Antibody designs against a Filimonas DnaA domain protein

The target is the chromosomal replication initiator DnaA C-terminal domain-containing protein from Filimonas.

Target sequence: MANMLKRERGTFPANPDFEMWLVENKGNFALSSVAAVVCEALRVDIKHLRARDKPQWITDARQIYCYMARNLTNASYNEIAMRICRMHPSVISAERNIKDKIAIQDEIIVEKVNIVYSYFRRVEYANA

Starting Fv, numbered sequentially along each chain: VH: DVKLVESGGGLVKLGGSLKLSCAASGFTFDSDNLSWVRQTPEKRLELVAVIFLRIGVTYYPDTVKGRFTISRDNAQNTLYLQMSSLKSEDTALYYCARHYPRRDEYSMYWGQGTTLTVSS VL: DVVMTQTPLSLPVSLGDQASISCRSSQSVPPNSYNNFFHWYLQKPGQSPKLLIYKISNRYSGVPDRFSGSGSGTDFTLKISRVEAEDLGVYFCSQDPLFPFTFGGGTKLEIK

Folding the sequences together gives this model.
Amino acid sequence: MANMLKRERGTFPANPDFEMWLVENKGNFALSSVAAVVCEALRVDIKHLRARDKPQWITDARQIYCYMARNLTNASYNEIAMRICRMHPSVISAERNIKDKIAIQDEIIVEKVNIVYSYFRRVEYANA
Amino acid sequence: DVKLVESGGGLVKLGGSLKLSCAASGFTFDSDNLSWVRQTPEKRLELVAVIFLRIGVTYYPDTVKGRFTISRDNAQNTLYLQMSSLKSEDTALYYCARHYPRRDEYSMYWGQGTTLTVSS
Amino acid sequence: DVVMTQTPLSLPVSLGDQASISCRSSQSVPPNSYNNFFHWYLQKPGQSPKLLIYKISNRYSGVPDRFSGSGSGTDFTLKISRVEAEDLGVYFCSQDPLFPFTFGGGTKLEIK
């Protein structure tokens, strides 16, 4: 009785290597590193992640940070939330929203996630 | 005004080493991304190193990884490229470039370049 | 990595001609919804590359209106409506949103 969601044709299809890459890299990144790379890739200042600003491009970056932090670090919801001056329900909500938008091939979110992934795949920490 | 001045190029034998310098002024050195881009004799442009100064990460293409090292001296506003195990295909004009990430442009500003010639 | 393929590699023209330079990417360059940074640079003889067109279609300061850029997805075009001597040199396209940043192979605009 429920109609199955028909897959919408998008410009930027999901990258199947990305989901496998997330699984392979769970716990391999520090939370500060995830925040830094997401901000660099999406051209957002770190202070915007902590501010209460609501422009969509900042909101998207904040939610993608939460999603990537949940998948690449062992940080708790509380730890992820504190870095961006939020409460842990905001992180739960953001993780679900980004996961759902990837699943339906939302063009805007998939584009931004692909950009973020392109950085994580190629950059190295200098003199860490 | 932004100014990038490259130096340190010259003639080097195969397998040798050389360190390029880029003196920078006119911008906040610690908040921008800096790179080395080379132009081959065939005029092709190749990104050979990037340093993301704000976050301390680097990038190298596979053709130079392990042989080239990008670094900086914030006190002197100087970017470096340390090159070792030089090959003939490293012969090029080397530009220091600034990526301007705080503007809608995100375009590159290029210095005048310094030439490396690798001889047998 | 994203490969940028420019055609033609050499474009001989007479002064006053129209000129068209094509750049094709191996992957779709993201739509302008994220401020995609597809740019054109001009390198005049003896000079470093200088920004000409940014974000597909925006002329940089001081660039004459005879230059125009267009395109989306994988196909981008730079047009010069009436070529002048100061336009001669090598044109490069570039893309930035997908890392690493990549450049086209160049198109030399030269007198016939």

All structures and changes in binding here are computed, not measured. Binder residues are marked VH or VL, and unmarked residues are the target's.

1. With isoleucine in place of VL Phe99, predicted binding holds about steady. In CDR-L3, the phenylalanine packs against Ser118, Tyr119, Arg122 and Val123, and its backbone hydrogen-bonds to Ser118. Isoleucine keeps the Tyr119 packing and moves the backbone bond to Arg122. New contacts elsewhere, including VH Tyr60 against Glu124, may offset its smaller footprint. The starting design remains the lead.

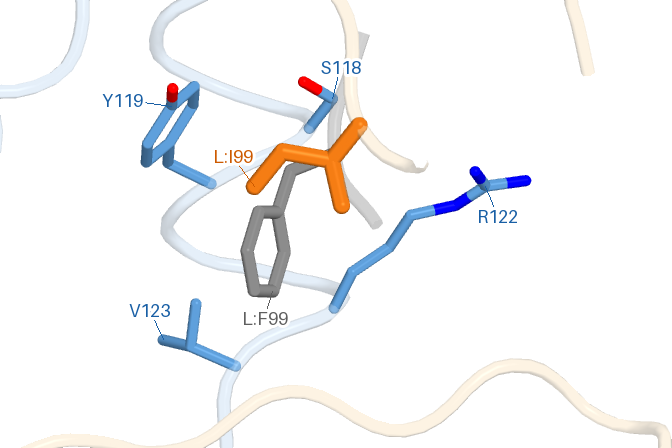
Isoleucine in place of VL Phe99 beside Ser118, Tyr119, Arg122 and Val123, with the old side chain gray, the new one orange and target residues blue. In every panel, a dashed line is a polar contact in that particular model; the text follows the consensus of the predictions, so the two can differ.

2. With asparagine in place of VH Gly56 and threonine in place of VL Pro97, predicted affinity rises. The glycine in CDR-H2 only grazes Ala126, whereas the asparagine forms a backbone-to-backbone hydrogen bond with it. Threonine packs on Ile115 as proline did. The new bond is an attractive explanation, but the edits arrive together and contacts around Arg43 also rearrange. Both go forward in the new lead.

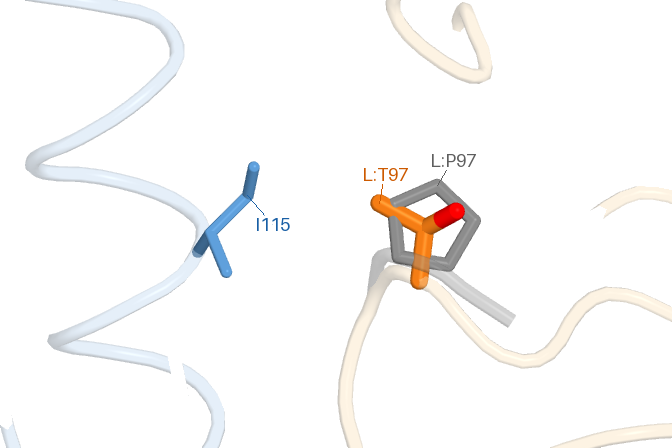
Threonine in place of VL Pro97, with Ile115.

3. The next design has leucine in place of VH Val57, and the predicted verdict is stabilizing. Both side chains lie against Val123, Glu124 and Tyr125, in the loop near the target's C-terminus. The longer leucine probably fills this partly hydrophobic surface better, and neighboring VH Thr58 gains a further hydrogen bond to the Glu124 backbone. This becomes the current lead.

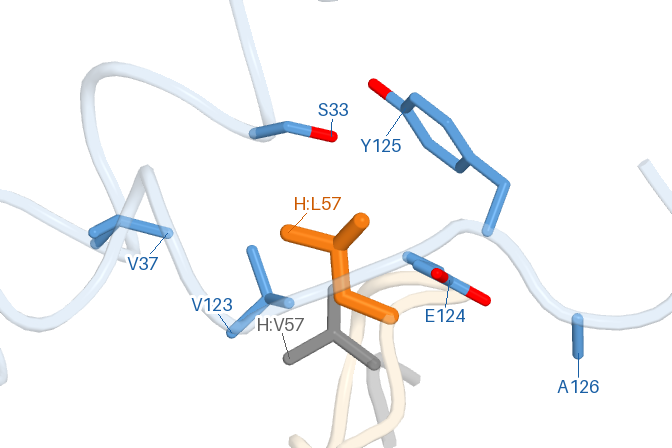
Leucine in place of VH Val57, with Val123, Glu124, Tyr125 and nearby target residues.

4. As a result of serine in place of VH Asn33, predicted affinity is little changed. The CDR-H1 asparagine hydrogen-bonds to Glu40, which the shorter serine scarcely reaches here. A salt bridge from VL Asp96 to Arg43 may compensate. The lead is unchanged.

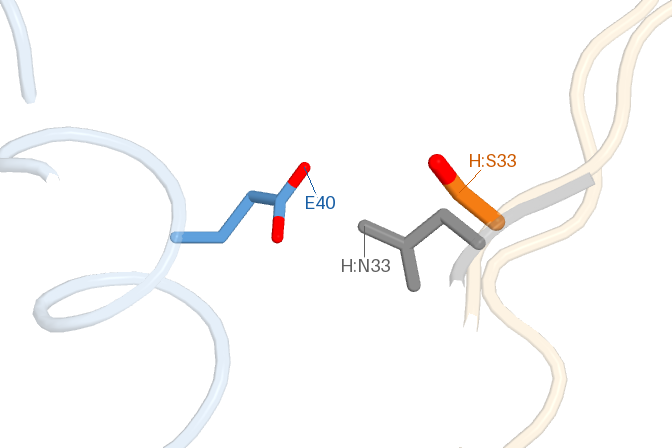
Serine in place of VH Asn33, with Glu40.

5. A design carrying valine in place of VH Phe52, proline in place of VH Leu57, asparagine in place of VL Ser28 and asparagine in place of VL Asp96 is predicted to fall far short of the current lead. No reliable binding mode emerges. In the lead, VH Phe52 spans Glu40, Tyr119 and Val123, while VH Leu57 covers the terminal loop. Shrinking both plausibly hollows out the interface, though neither is tested alone. The VL edits affect a glancing contact with Arg9 and a backbone bond to Arg43. All are dropped.

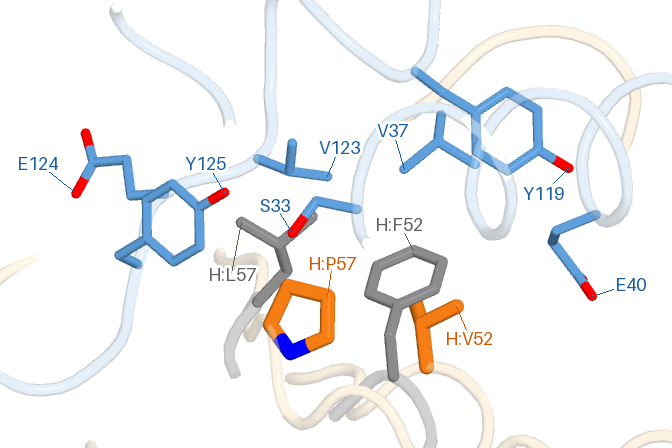
Proline in place of VH Leu57 and valine in place of VH Phe52, laid onto the earlier pose near Glu40, Tyr119 and Val123 to Tyr125.

6. When it comes to threonine in place of VH Arg103, tryptophan in place of VH Tyr106, arginine in place of VL Pro30 and serine in place of VL Asn35, predicted binding stays roughly where it was. In CDR-L1, the arginine forms a salt bridge with Glu107, and the serine trades Leu42 packing for a hydrogen bond to Glu111. In CDR-H3, tryptophan still rests on Arg43, but threonine loses Trp57. Exposed polar contacts compete with water, which may limit their value. The lead stands.

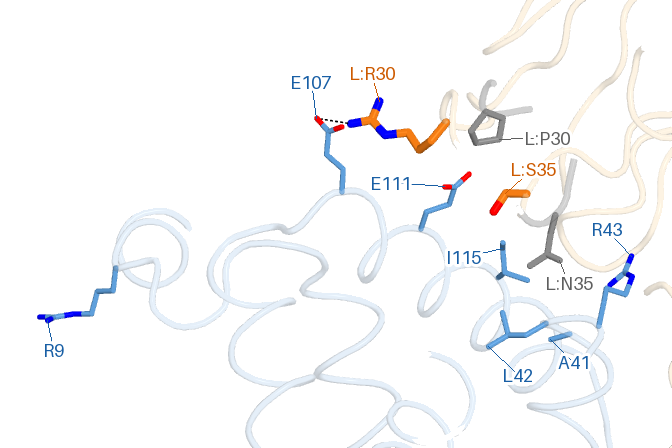
Arginine in place of VL Pro30 and serine in place of VL Asn35, with Leu42, Glu107, Glu111 and their neighbors.

7. With alanine in place of VH Thr58 and proline in place of VL Leu98, predicted binding weakens sharply. Alanine keeps the main-chain pairing with Glu124 and packs on Ala126, but has no hydroxyl for the additional bond to Glu124. Proline gives up the leucine's packing on Ile115 and only brushes Ser118. Either loss could matter, and neither edit is kept.

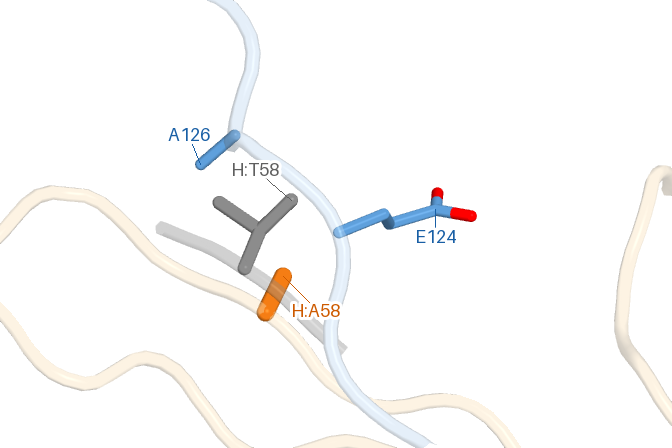
Alanine in place of VH Thr58, with Glu124 and Ala126.

8. With proline in place of VL Leu98 introduced alone, predicted affinity falls steeply. The Ile115 contact disappears again, and the binder shifts on the target. This edit is therefore enough to explain the previous result, leaving the alanine's effect unknown. Proline probably both lacks the reach to meet this helix and constrains the CDR-L3 backbone. The current lead is retained.

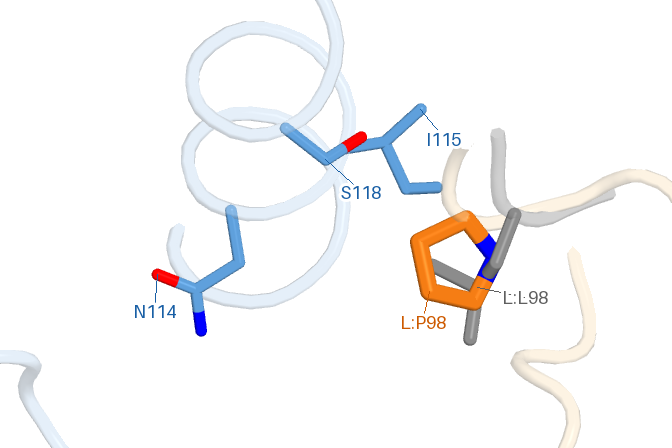
Proline in place of VL Leu98, with Asn114, Ile115 and Ser118.

9. For proline in place of VL Tyr34, the predicted verdict is neutral. The tyrosine packs against Trp57 and Lys112, while proline makes no lasting contact. Losing a whole aromatic ring so cheaply suggests that this part of CDR-L1 contributes little. The lead stays.

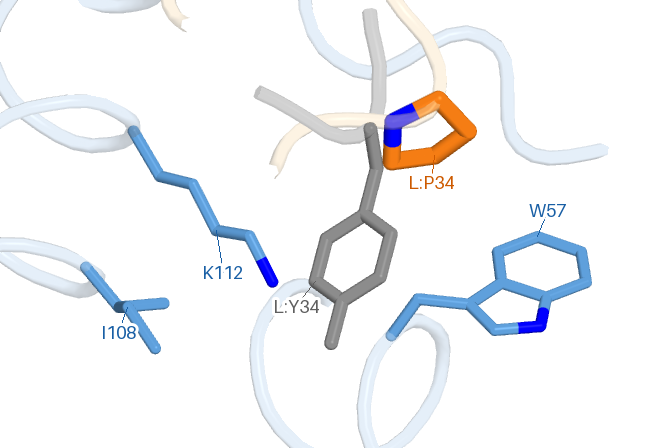
Proline in place of VL Tyr34, with Trp57, Ile108 and Lys112.

10. As a result of valine in place of VH Ile55, proline in place of VH Asn56, leucine in place of VH Arg103 and serine in place of VL Thr97, predicted affinity roughly holds. Valine keeps Ala36 but loses Ser33, leucine leaves Trp57, and serine only skims Ile115 and Tyr119. Proline packs on Tyr125 and preserves the backbone bond to Ala126, so that bond does not require asparagine. None of these edits is carried forward.

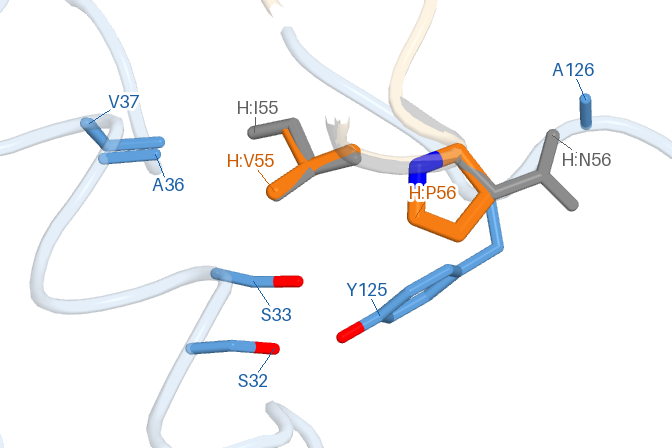
Proline in place of VH Asn56 and valine in place of VH Ile55, near Ser33, Ala36, Tyr125 and Ala126.

11. A design carrying valine in place of VH Leu57, proline in place of VH Arg103, glutamine in place of VL Leu98 and threonine in place of VL Pro100 roughly matches the current lead in predicted binding. The binder repositions, with valine against Arg122 and Val123, proline on Trp57 and threonine clear of the target. Glutamine exchanges Ile115 for packing and a hydrogen bond with Tyr119. VH Arg54 gains contacts with Cys39 and Glu40, perhaps balancing those lost by VH Phe52 and VH Asn56. The lead is unchanged.

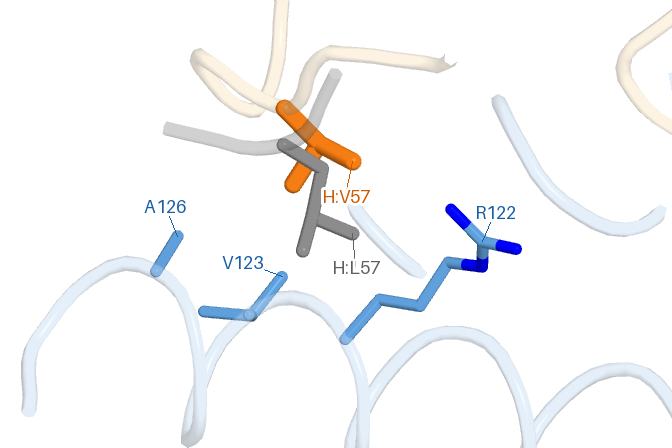
Valine in place of VH Leu57, with the old binder laid onto the new pose beside Arg122, Val123 and Ala126.

12. When it comes to serine in place of VL Pro30 and leucine in place of VL Phe99, predicted binding gets worse. Serine loses the packing on Glu111. Leucine still meets Ser118, Tyr119 and Arg122, but the pose moves and VH Thr58 loses its additional bond to Glu124. Since isoleucine was tolerated at VL position 99, losing the ring is not an obvious explanation, and the edits cannot be separated. Both are discarded.

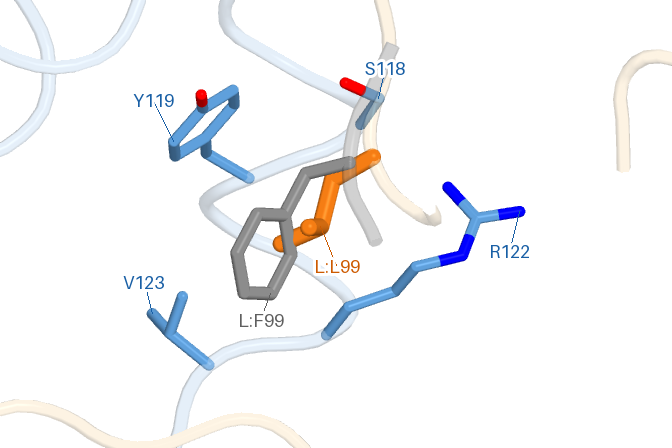
Leucine in place of VL Phe99, with Ser118, Tyr119, Arg122 and Val123.

13. With isoleucine in place of VL Pro100, predicted binding weakens drastically. The proline packs against Arg122, and without it this design has no dependable pose. Proline may hold CDR-L3 in shape, yet threonine was accommodated here alongside other edits in design 11. The bulkier isoleucine may simply fit poorly. The lead stands.

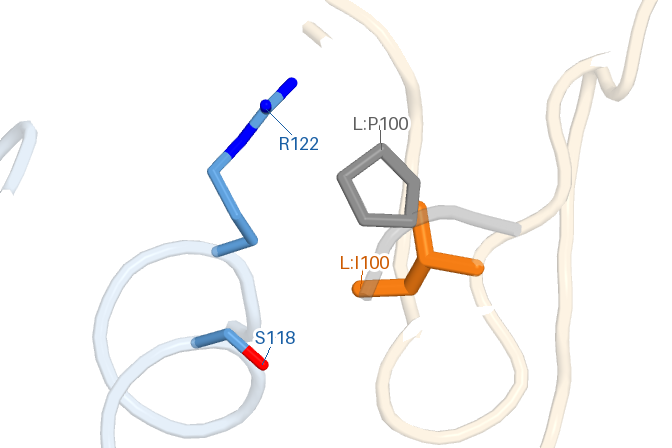
Isoleucine in place of VL Pro100, laid onto the earlier pose beside Ser118 and Arg122.

14. With isoleucine in place of VH Tyr59, proline in place of VH Tyr106, leucine in place of VL Pro30 and asparagine in place of VL Phe101, predicted affinity falls a long way. Isoleucine packs on Tyr119, Arg122 and Val123 but cannot supply the tyrosine's hydrogen bond to Arg122. Proline loses Arg43, asparagine loses Tyr119, and leucine hardly reaches Glu111. The binder shifts, taking VH Phe52 off Tyr119 and Val123. Stripping out so much aromatic surface is a plausible cause, and the edits are dropped.

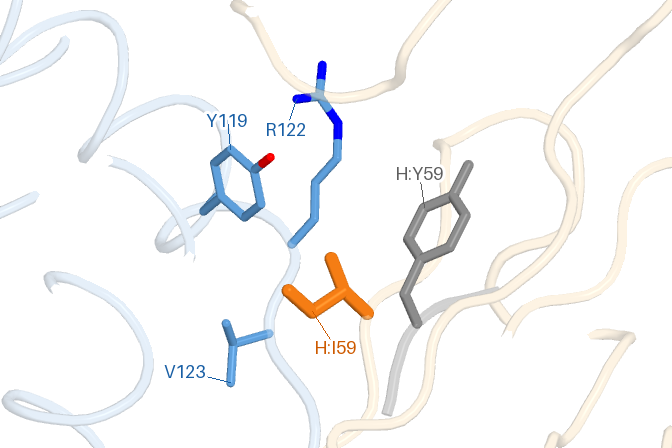
Isoleucine in place of VH Tyr59, with Tyr119, Arg122 and Val123.

15. For tyrosine in place of VH Asp32, serine in place of VH Asn33, threonine in place of VH Ile55 and proline in place of VL Tyr34, the predicted verdict is stabilizing. This time the serine hydrogen-bonds to Glu40. Threonine stays against Ser33 but leaves Ala36, and neither the new tyrosine nor the proline holds a target contact. The serine and proline were each neutral alone, which points to the other edits or to the combination, but the contacts do not explain the gain. All four enter the new lead.

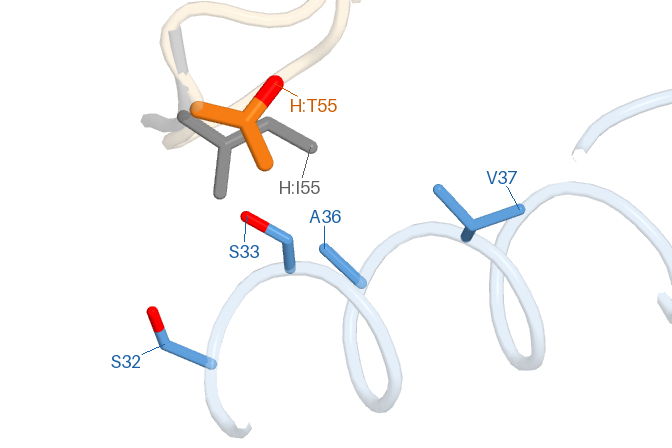
Threonine in place of VH Ile55, with Ser32, Ser33, Ala36 and Val37.

16. As a result of aspartate in place of VH Ser33, aspartate in place of VL Leu98, tyrosine in place of VL Phe99 and leucine in place of VL Phe101, predicted affinity decreases greatly. The complex has no convincing pose. Judging from the lead, one aspartate would face the like-charged Glu40, and the other would put a charge against Asn114 and hydrophobic Ile115. Tyrosine adds a hydroxyl near Tyr119, and leucine replaces a marginal contact. The charges are likely suspects, though unproven, and the lead is retained.

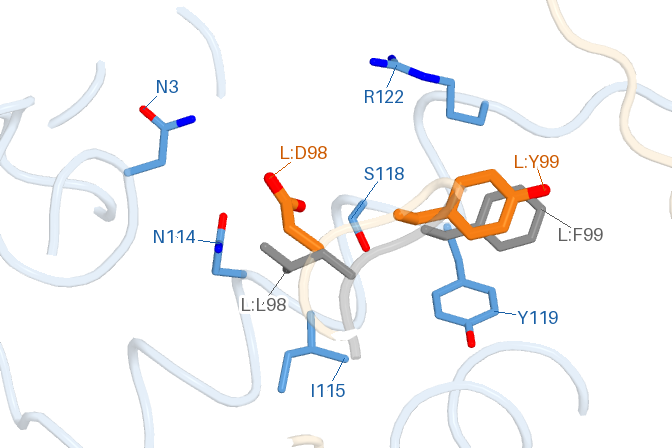
Tyrosine in place of VL Phe99 and aspartate in place of VL Leu98, laid onto the earlier pose near Asn114, Ile115, Ser118, Tyr119 and Arg122.

Design 15 is the best overall, with a confidently modelled interface and far better predicted binding than the start. It accumulates Tyr32, Ser33, Thr55, Asn56 and Leu57 in VH, and Pro34 and Thr97 in VL.

Final sequence: VH: DVKLVESGGGLVKLGGSLKLSCAASGFTFDSYSLSWVRQTPEKRLELVAVIFLRTNLTYYPDTVKGRFTISRDNAQNTLYLQMSSLKSEDTALYYCARHYPRRDEYSMYWGQGTTLTVSS VL: DVVMTQTPLSLPVSLGDQASISCRSSQSVPPNSPNNFFHWYLQKPGQSPKLLIYKISNRYSGVPDRFSGSGSGTDFTLKISRVEAEDLGVYFCSQDTLFPFTFGGGTKLEIK

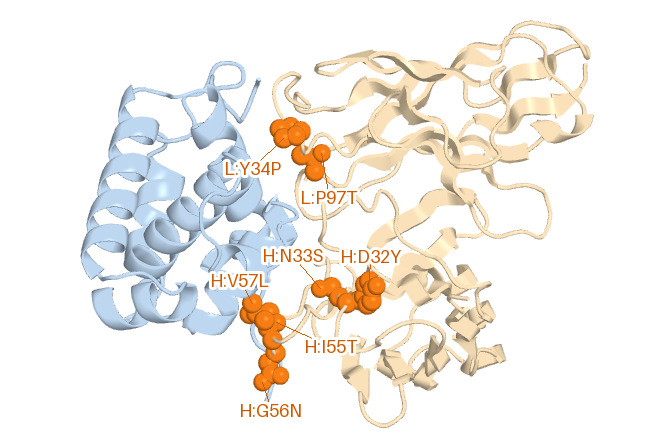
The final complex, with the target pale blue, the binder pale orange and side chains that differ from the start as orange spheres.

The predictions favor a binder that grips the target from Ile115 to Ala126. Along the helix, they favor leucine at VL 98 against Ile115, a large hydrophobic residue at VL 99 against Tyr119, and proline at VL 100 beside Arg122. Along the following loop, they favor leucine over valine at VH 57, with backbone hydrogen bonds from VH 56 and VH 58 to Ala126 and Glu124. The best design also keeps aromatic rings at VH 52 and VH 59, a neutral hydrogen-bond donor at VH 33 for Glu40, and salt bridges from VH Lys65, VH Arg102 and VL Asp1 to Glu124, Asp45 and Arg122, respectively. VL 34 and VH 103 appear permissive. The clearest things to avoid are proline at VL 98 and isoleucine at VL 100. On less direct evidence, the predictions also disfavor removing the central aromatic rings or placing acidic side chains against Glu40 or Ile115.